# Interface edits in an antibody Fv against a streptococcal bacteriocin immunity protein

Target, a *Streptococcus* bacteriocin immunity protein: MSGLNWFSGGNERQQQASLLIKDLVADLKQSGGKEPLQKVLLSFDEELKRGESSIPFILSRMTVAVSTVLKEHQITLSAKESDQLDDLYALLQIRYGY

Starting Fv: VH: QVQLQESGAELVRPGASVKLSCKASGYTFTSYEMNWVKQRPGQGLEWIGNILIVVDVSNYNQKFKDKATLTVDKSSNTAYIQLSSPTSEDSAVYYCTRDYKNSLYWGQGTTLTVSA VL: DIQLTQSPALMSASPGEKVTMTCSASSSVNIMYWYQQKPRSSPKPWIYLTPNLASGVPARFSGSGSGTSYSLTISSMEAEDAATYYCQQLTSSPLTFGGGTKLELK

Structure prediction before any mutation:
Amino acid sequence: MSGLNWFSGGNERQQQASLLIKDLVADLKQSGGKEPLQKVLLSFDEELKRGESSIPFILSRMTVAVSTVLKEHQITLSAKESDQLDDLYALLQIRYGY
Amino acid sequence: QVQLQESGAELVRPGASVKLSCKASGYTFTSYEMNWVKQRPGQGLEWIGNILIVVDVSNYNQKFKDKATLTVDKSSNTAYIQLSSPTSEDSAVYYCTRDYKNSLYWGQGTTLTVSA
Amino acid sequence: DIQLTQSPALMSASPGEKVTMTCSASSSVNIMYWYQQKPRSSPKPWIYLTPNLASGVPARFSGSGSGTSYSLTISSMEAEDAATYYCQQLTSSPLTFGGGTKLELK
């Protein structure tokens, strides 16, 4: 059995994703004018915590939603916020290795 | 559990605006984006756009920006696509889709026929 | 817009044959989905976030690839696998589809 699914991909990755979202949202609140992005990130964090779908599936949808909100609301991220977002997206890349 | 019930087949005359619906159940409607996809007979799939219901933001494929309008009614858990000034090029099957449990859940499709 | 080119457009396979089809992207993508569609049916999720199989997909299917080159493989063709397969990228809007590969039973 790939027992790795029950403790390497789900729980640990969910906790990492939620922590990164929390920190990013905190920084977004300080710069102002980025509330739509905060709502989207928090909505996906709620989905992560509900555990209804796998982490890679949730994160892949999140990348598209974030891109949409940044474009539609013409939001420019700071260098730090961009790095934080990159770290969050890296969970999609690293999880392929388990 | 998740159900996407699309409206029935439509036959319209050119120029008569049409609004197709997709009623969702079995999940928290506002927590998930809704996508719309077009498939003409013998053709492939085209992504029309989606709506991020939590923030009421629509993202359109540029090809459809002047043709399609995506809206939602949160009180009835229903998503809509309205097609302006339909022509025969708009005759197609229209699908609503959303992500659920590692799958894209697709509605059954609504066939729109635009007659002369 | 990211264009996806599926190859071949049409192919045939006998039961038991290995089948490989490709999806090439005009620029790098990191989120690739695959769908199976049979006549008069809506598309069904098949592979998400390559290489993950959607729920209920037989183990004879696999997906691979990254960047601009992705593939779907059936290790041993079965009659029920005859269908049209589409790829879709979800890296950037518009969320484009490939033109499809129609797989027929020989």
């Amino acid at each position: 059995m790939s027992g790795l699914n029950w403790f390497s991909g789900g729980n640990e990755r969910q906790q990492q994703a939620s922590l990164l979202i929390k920190d990013l949202v905190a920084d977004l609140k300080q710069s102002g004018g980025k509330e739509p992005l905060q709502k989207v990130l928090l909505s996906f964090d709620e989905e992560l915590k509900r555990g209804e779908s796998s982490i890679p599936f949730i994160l892949s949808r999140m990348t598209v939603a974030v891109s949409t909100v940044l474009k539609e609301h013409q939001i420019t991220l700071s260098a730090k916020e961009s790095d934080q977002l990159d770290d969050l997206y890296a969970l999609l890349q690293i999880r392929y290795g388990y | 559990q998740v159900q996407l019930q699309e409206s029935g087949a439509e036959l319209v005359r050119p120029g008569a605006s049409v609004k197709l619906s997709c009623k969702a159940s079995g999940y928290t409607f506002t927590s998930y984006e809704m996508n719309w996809v077009k498939q003409r007979p013998g053709q492939g799939l085209e992504w029309i756009g989606n709506i991020l219901i939590v923030v009421d933001v629509s993202n359109y494929n540029q090809k459809f920006k002047d043709k399609a309008t995506l809206t939602v009614d949160k009180s009835s858990n229903t998503a809509y696509i309205q097609l302006s000034s339909p022509t025969s090029e708009d005759s197609a099957v229209y699908y609503c889709t959303r992500d659920y449990k590692n799958s894209l859940y697709w509605g059954q499709g609504t066939t729109l026929t635009v007659s002369a | 817009d990211i264009q996806l080119t599926q190859s071949p457009a049409l192919m045939s396979a006998s039961p038991g044959e290995k089948v490989t089809m490709t999806c090439s992207a005009s620029s790098s993508v990191n989120i690739m989905y695959w769908y199976q569609q049979k006549p008069r049916s809506s598309p069904k999720p098949w592979i998400y976030l390559t290489p993950n199989l959607a729920s209920g997909v037989p183990a004879r299917f696999s997906g691979s690839g990254s960047g601009t080159s992705y593939s779907l493989t059936i290790s041993s063709m079965e009659a029920e696998d005859a269908a049209t397969y589409y790829c879709q990228q979800l890296t950037s809007s518009p969320l484009t589809f490939g033109g499809g590969t129609k797989l027929e039973l020989k």

The modelled site was largely helical, with a loop at target Glu52 to Ser54. Target Phe57 lay against heavy-chain Asp99 and light-chain Tyr33 and Tyr48, while target Arg61 formed salt bridges with heavy-chain Glu33 and Asp99. Aliphatic CDR-H2 residues covered further helical surface, including target Val40, Ala65 and Thr68.

Structures and outcomes alike were computed, and none came from an assay. Each step was compared with the parent, the best design up to that point. Residues were numbered sequentially along each chain.

## Step 1: heavy-chain Asn102Glu

For Asn102Glu, the predicted outcome was essentially unchanged affinity, and the parent was kept. In CDR-H3, glutamate preserved asparagine's hydrogen bonds to the side chain and backbone of target Ser54. Its added packing against target Ser53 and Phe57 brought no evident benefit.

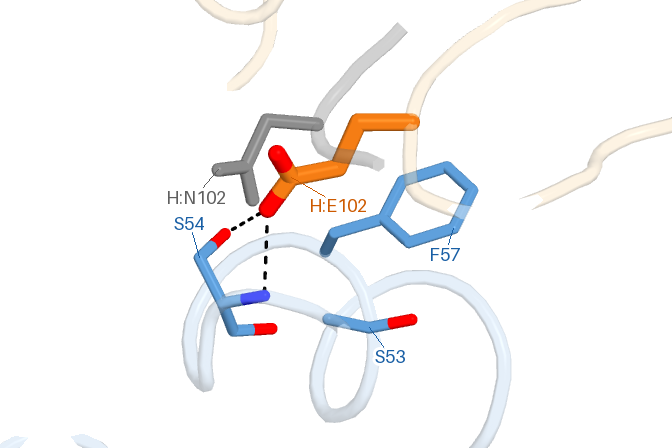
Heavy-chain Asn102Glu, with the old side chain gray, the new one orange, and target Ser53, Ser54 and Phe57 blue. These views use one predicted model apiece and draw its polar contacts as dashes; the text counts only contacts that most of the models share.

## Step 2: heavy-chain Ser58Asn

With Ser58Asn, predicted affinity fell. Serine had only grazed target Glu72, and asparagine just reached target Thr68. Elsewhere, heavy-chain Lys101 gained contact with target Glu52 and light-chain Leu49 lost target Pro56, but these shifts did not clearly explain the result.

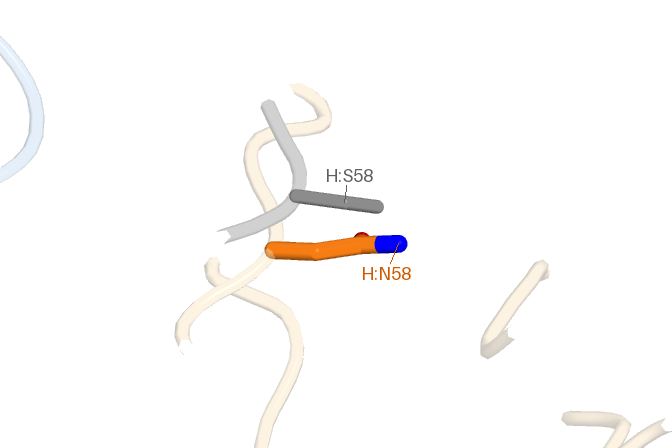
Heavy-chain Ser58Asn, with no target residue near enough to draw.

## Step 3: light-chain Leu49Tyr

Leu49Tyr was predicted to hinder binding severely. The CDR-L2 leucine had rested on target Pro56, and the variant could not be placed reliably. A rigid aromatic ring may have been too bulky here.

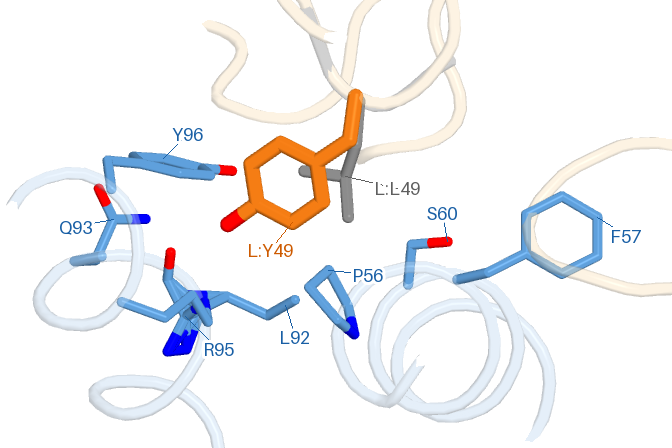
Light-chain Leu49Tyr laid onto the parent's pose, near target Pro56, Phe57, Ser60 and Tyr96.

## Step 4: heavy-chain Leu52Ser

In the model, the Leu52Ser variant seemed to bind far less strongly than the parent. The CDR-H2 leucine had covered target Ala65 and Thr68, and no dependable complex emerged without it. Small, polar serine probably could not replace that hydrophobic packing.

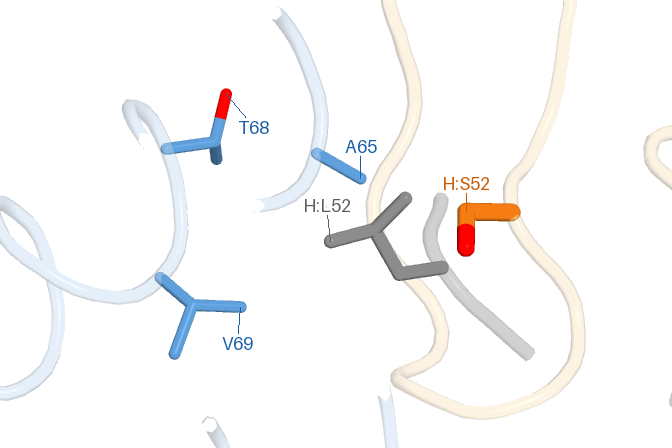
Heavy-chain Leu52Ser beside target Ala65, Thr68 and Val69.

## Step 5: heavy-chain Ser58Ala + Asn102Asp

Judged against the parent, the predicted hold of Ser58Ala + Asn102Asp was firmer, and this variant became the parent. Ala58 made no persistent contact. Asp102 kept the packing and side-chain hydrogen bond with target Ser54 but lost the bond to its backbone, while light-chain Leu49 left target Pro56. The contacts did not explain the gain, and neither edit could be credited alone.

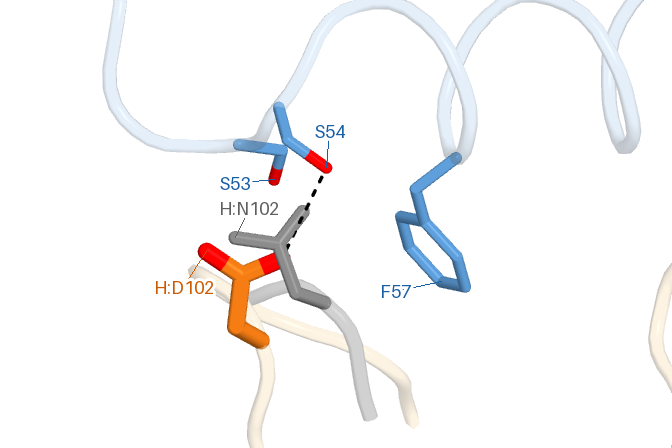
Heavy-chain Asn102Asp beside target Ser53, Ser54 and Phe57.

## Step 6: heavy-chain Lys101Gly + light-chain Tyr33Arg

For Lys101Gly + Tyr33Arg, computed affinity fell sharply, leaving the binding mode uncertain. Lys101 had packed against target Glu52 and made a backbone hydrogen bond to target Ser53, while Tyr33 had contacted target Phe57. A more flexible CDR-H3, a charge replacing aromatic packing, or both could have been responsible.

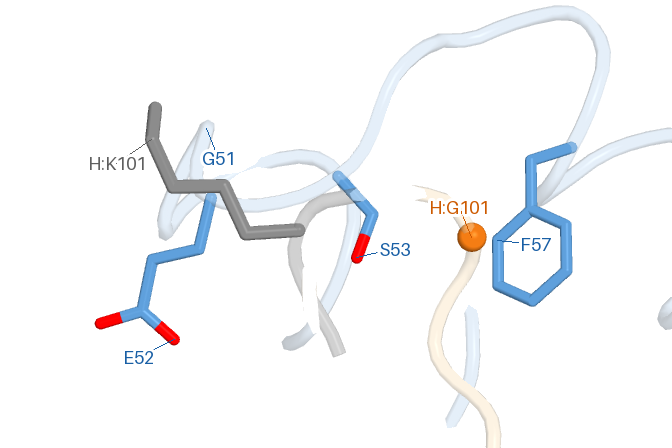
Heavy-chain Lys101Gly laid onto the parent's pose, near target Gly51, Glu52, Ser53 and Phe57.

## Step 7: heavy-chain Tyr100Pro

For Tyr100Pro, the predicted outcome was a large loss of affinity, with no reliable placement of the Fv. Tyrosine had only brushed target Ser53, so proline may have acted by distorting CDR-H3 or removing internal support for it.

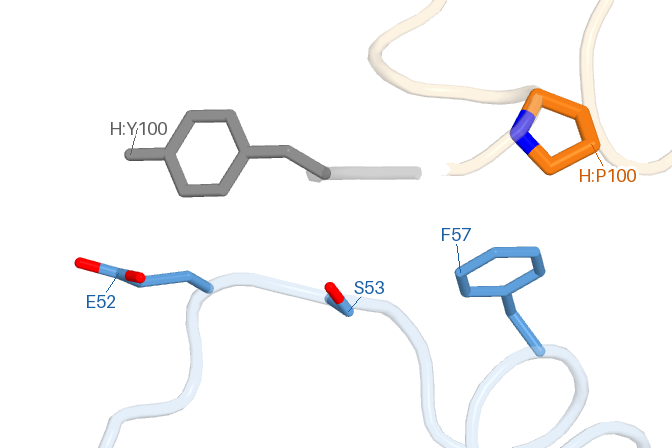
Heavy-chain Tyr100Pro laid onto the parent's pose, near target Glu52, Ser53 and Phe57.

## Step 8: light-chain Ile31Phe

With Ile31Phe, predicted affinity rose, and the edit was carried forward. The CDR-L1 isoleucine had lain against target Ser60, whereas phenylalanine met target Pro56. Aromatic faces pack well against proline rings, which plausibly explained the gain.

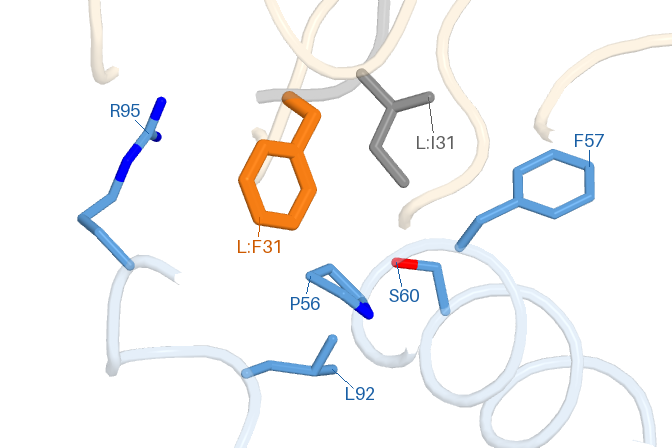
Light-chain Ile31Phe beside target Pro56, Phe57, Ser60, Leu92 and Arg95.

## Step 9: heavy-chain Ser103Phe + light-chain Ser92Ile

Ser103Phe + Ser92Ile hindered modelled binding. Phe103 stayed as marginal to target Phe57 as serine had been, and Ile92 lost a faint contact with target Val64. Light-chain Ser93 picked up Val64, while light-chain Leu49 lost Phe57. Neither larger side chain gained real packing against the target, and their effects could not be separated.

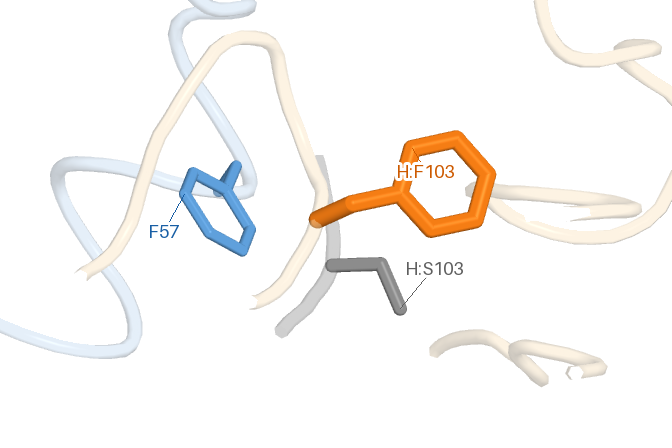
Heavy-chain Ser103Phe beside target Phe57.

## Step 10: heavy-chain Asp99Pro

The Asp99Pro variant was predicted to bind more strongly than the parent and replaced it. Proline retained the packing against target Phe57 and Arg61 but gave up the salt bridge. Heavy-chain Glu33 still paired with Arg61, so a second carboxylate may not have repaid the cost of shedding its water. Proline may also have steadied CDR-H3.

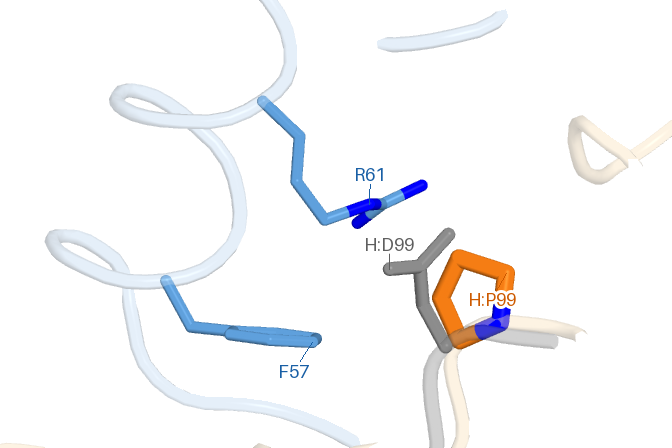
Heavy-chain Asp99Pro beside target Phe57 and Arg61.

## Step 11: heavy-chain Pro99Ile + light-chain Phe31Ser

Against the parent, the computed hold of Pro99Ile + Phe31Ser was far looser. Position 99 lost target Phe57 and Arg61, and position 31 lost target Pro56. The Fv shifted, parting heavy-chain Val54 from target Val40 and breaking the backbone hydrogen bond from heavy-chain Lys101 to target Ser53. Either edit, or both, could have caused the shift.

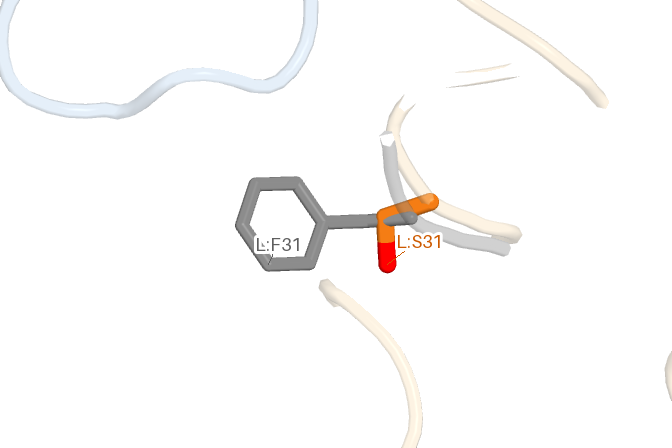
Light-chain Phe31Ser, with the parent laid onto the new pose and no target residue near enough to draw.

## Step 12: heavy-chain Tyr100Pro

For Tyr100Pro, retried on the newer parent, predicted affinity fell. Tyrosine had skimmed target Ser53 and Phe57, whereas Pro100 formed a backbone hydrogen bond to Ser53 and heavy-chain Asp102 lost its own. Light-chain Asn30 gained a hydrogen bond to target Gln93, and heavy-chain Val54 lost target Val40. The penalty was milder than in step 7 but again suggested a disturbed loop.

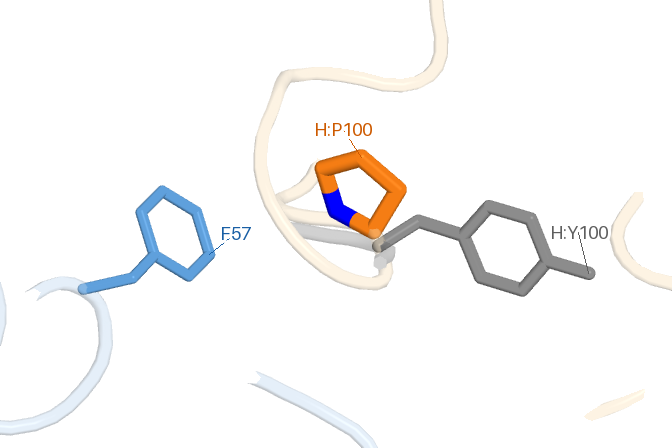
Heavy-chain Tyr100Pro beside target Phe57.

## Step 13: heavy-chain Pro99Tyr

For Pro99Tyr, the predicted outcome was a loss of affinity. Both residues packed against target Phe57 and Arg61, so the contacts offered no explanation. Proline's compactness or backbone restraint may have mattered.

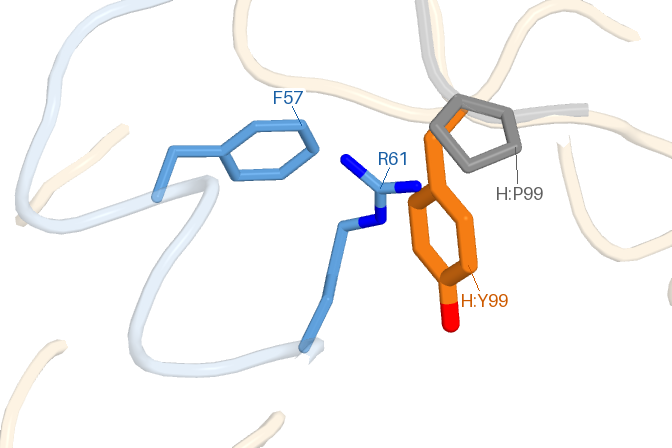
Heavy-chain Pro99Tyr beside target Phe57 and Arg61.

## Step 14: heavy-chain Tyr32Val

With Tyr32Val, computed affinity stayed about where it was, and the parent was retained. The CDR-H1 tyrosine had packed against target Glu47 and hydrogen-bonded to target Arg50 and Glu52, whereas valine made only glancing contacts. Glu52 gained a salt bridge with heavy-chain Arg98 and packing from heavy-chain Tyr100, which may have compensated.

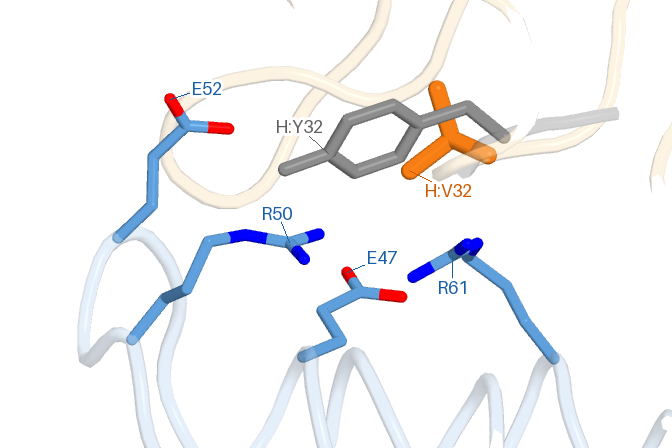
Heavy-chain Tyr32Val beside target Glu47, Arg50, Glu52 and Arg61.

## Step 15: light-chain Leu49Arg

Leu49Arg was predicted to be roughly binding-neutral and was not adopted. It exchanged packing against target Pro56 and Phe57 for a hydrogen bond to target Ser54. Flexible arginine perhaps found room where tyrosine, in an earlier parent, had not.

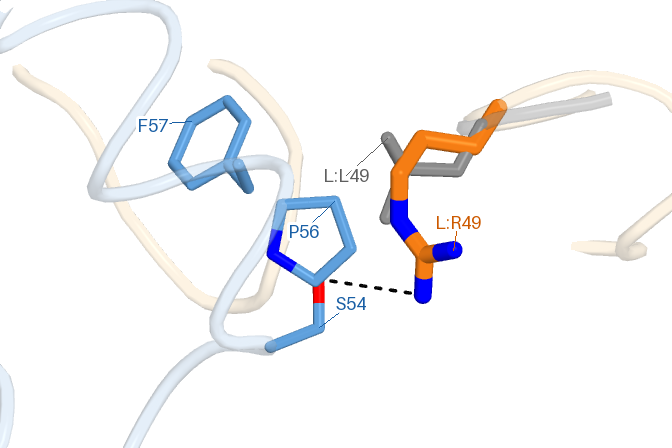
Light-chain Leu49Arg beside target Ser54, Pro56 and Phe57.

## Step 16: heavy-chain Asp102Asn + light-chain Leu49Ile

In the model, Asp102Asn + Leu49Ile seemed to bind about as strongly as the parent, which was kept. Asn102 preserved the hydrogen bonds to target Ser53 and Ser54 but no longer packed against Ser54 or target Phe57. Ile49 kept Phe57 and lost target Pro56. Hydrogen bonding at 102 may have mattered more than charge, although the edits could have offset each other.

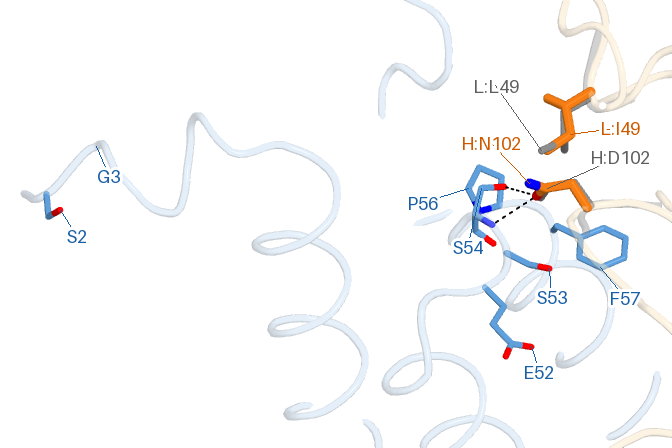
Heavy-chain Asp102Asn + light-chain Leu49Ile near target Ser53, Ser54, Pro56 and Phe57.

## Step 17: heavy-chain Tyr32Glu + Glu33Asp

Compared with the parent, the predicted hold of Tyr32Glu + Glu33Asp was looser. Glu32 replaced tyrosine's contacts with salt bridges to target Arg50 and Arg61 but sat near target Glu47. The shorter Asp33 lost its bridge to Arg61, and heavy-chain Arg98 approached Arg50. Like-charge repulsion and the lost bridge may together have outweighed the new pairs.

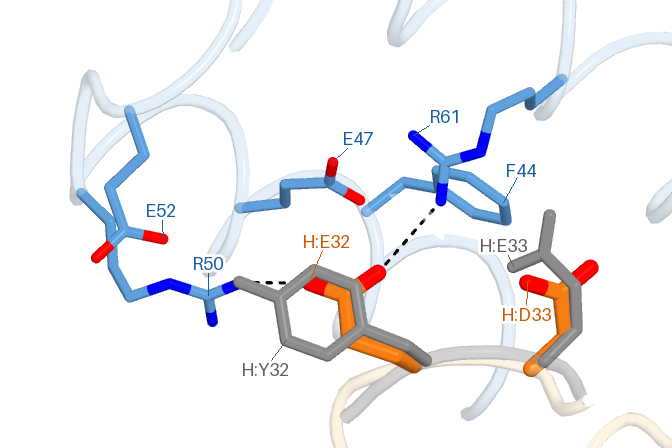
Heavy-chain Tyr32Glu + Glu33Asp beside target Phe44, Glu47, Arg50, Glu52 and Arg61.

## Heavy-chain Ser58Ala + Asp99Pro + Asn102Asp + light-chain Ile31Phe

The best design overall carried the edits from steps 5, 8 and 10. It had a confidently modelled interface and was predicted to bind far better than the starting Fv.

Final Fv: VH: QVQLQESGAELVRPGASVKLSCKASGYTFTSYEMNWVKQRPGQGLEWIGNILIVVDVANYNQKFKDKATLTVDKSSNTAYIQLSSPTSEDSAVYYCTRPYKDSLYWGQGTTLTVSA VL: DIQLTQSPALMSASPGEKVTMTCSASSSVNFMYWYQQKPRSSPKPWIYLTPNLASGVPARFSGSGSGTSYSLTISSMEAEDAATYYCQQLTSSPLTFGGGTKLELK

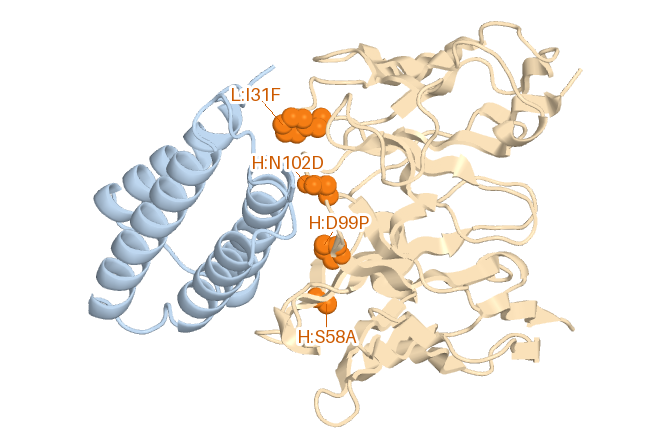
The final complex, with the target pale blue, the Fv pale orange and side chains differing from the start as orange spheres.

The predictions favored nonpolar packing around target Pro56 and Phe57, with an aromatic ring at light-chain 31 and a compact proline at heavy-chain 99, supported by light-chain Tyr33, Leu49 and Leu90. They also favored a hydrophobic side chain at heavy-chain 52 over target Ala65 and Thr68, and a hydrogen-bonding one at heavy-chain 102 beside target Ser54. The best design kept heavy-chain Glu33, long enough to reach target Arg61. Valine at heavy-chain 32 and arginine at light-chain 49 were tolerated.

The predictions disfavored tyrosine at light-chain 49 and, in the heavy chain, serine at 52, asparagine at 58, tyrosine at 99 and proline at 100. Paired edits also argued against removing heavy-chain Lys101 with light-chain Tyr33, adding bulk at the interface margin, and crowding acidic residues against the target's mixed charges around Glu47 and Arg50.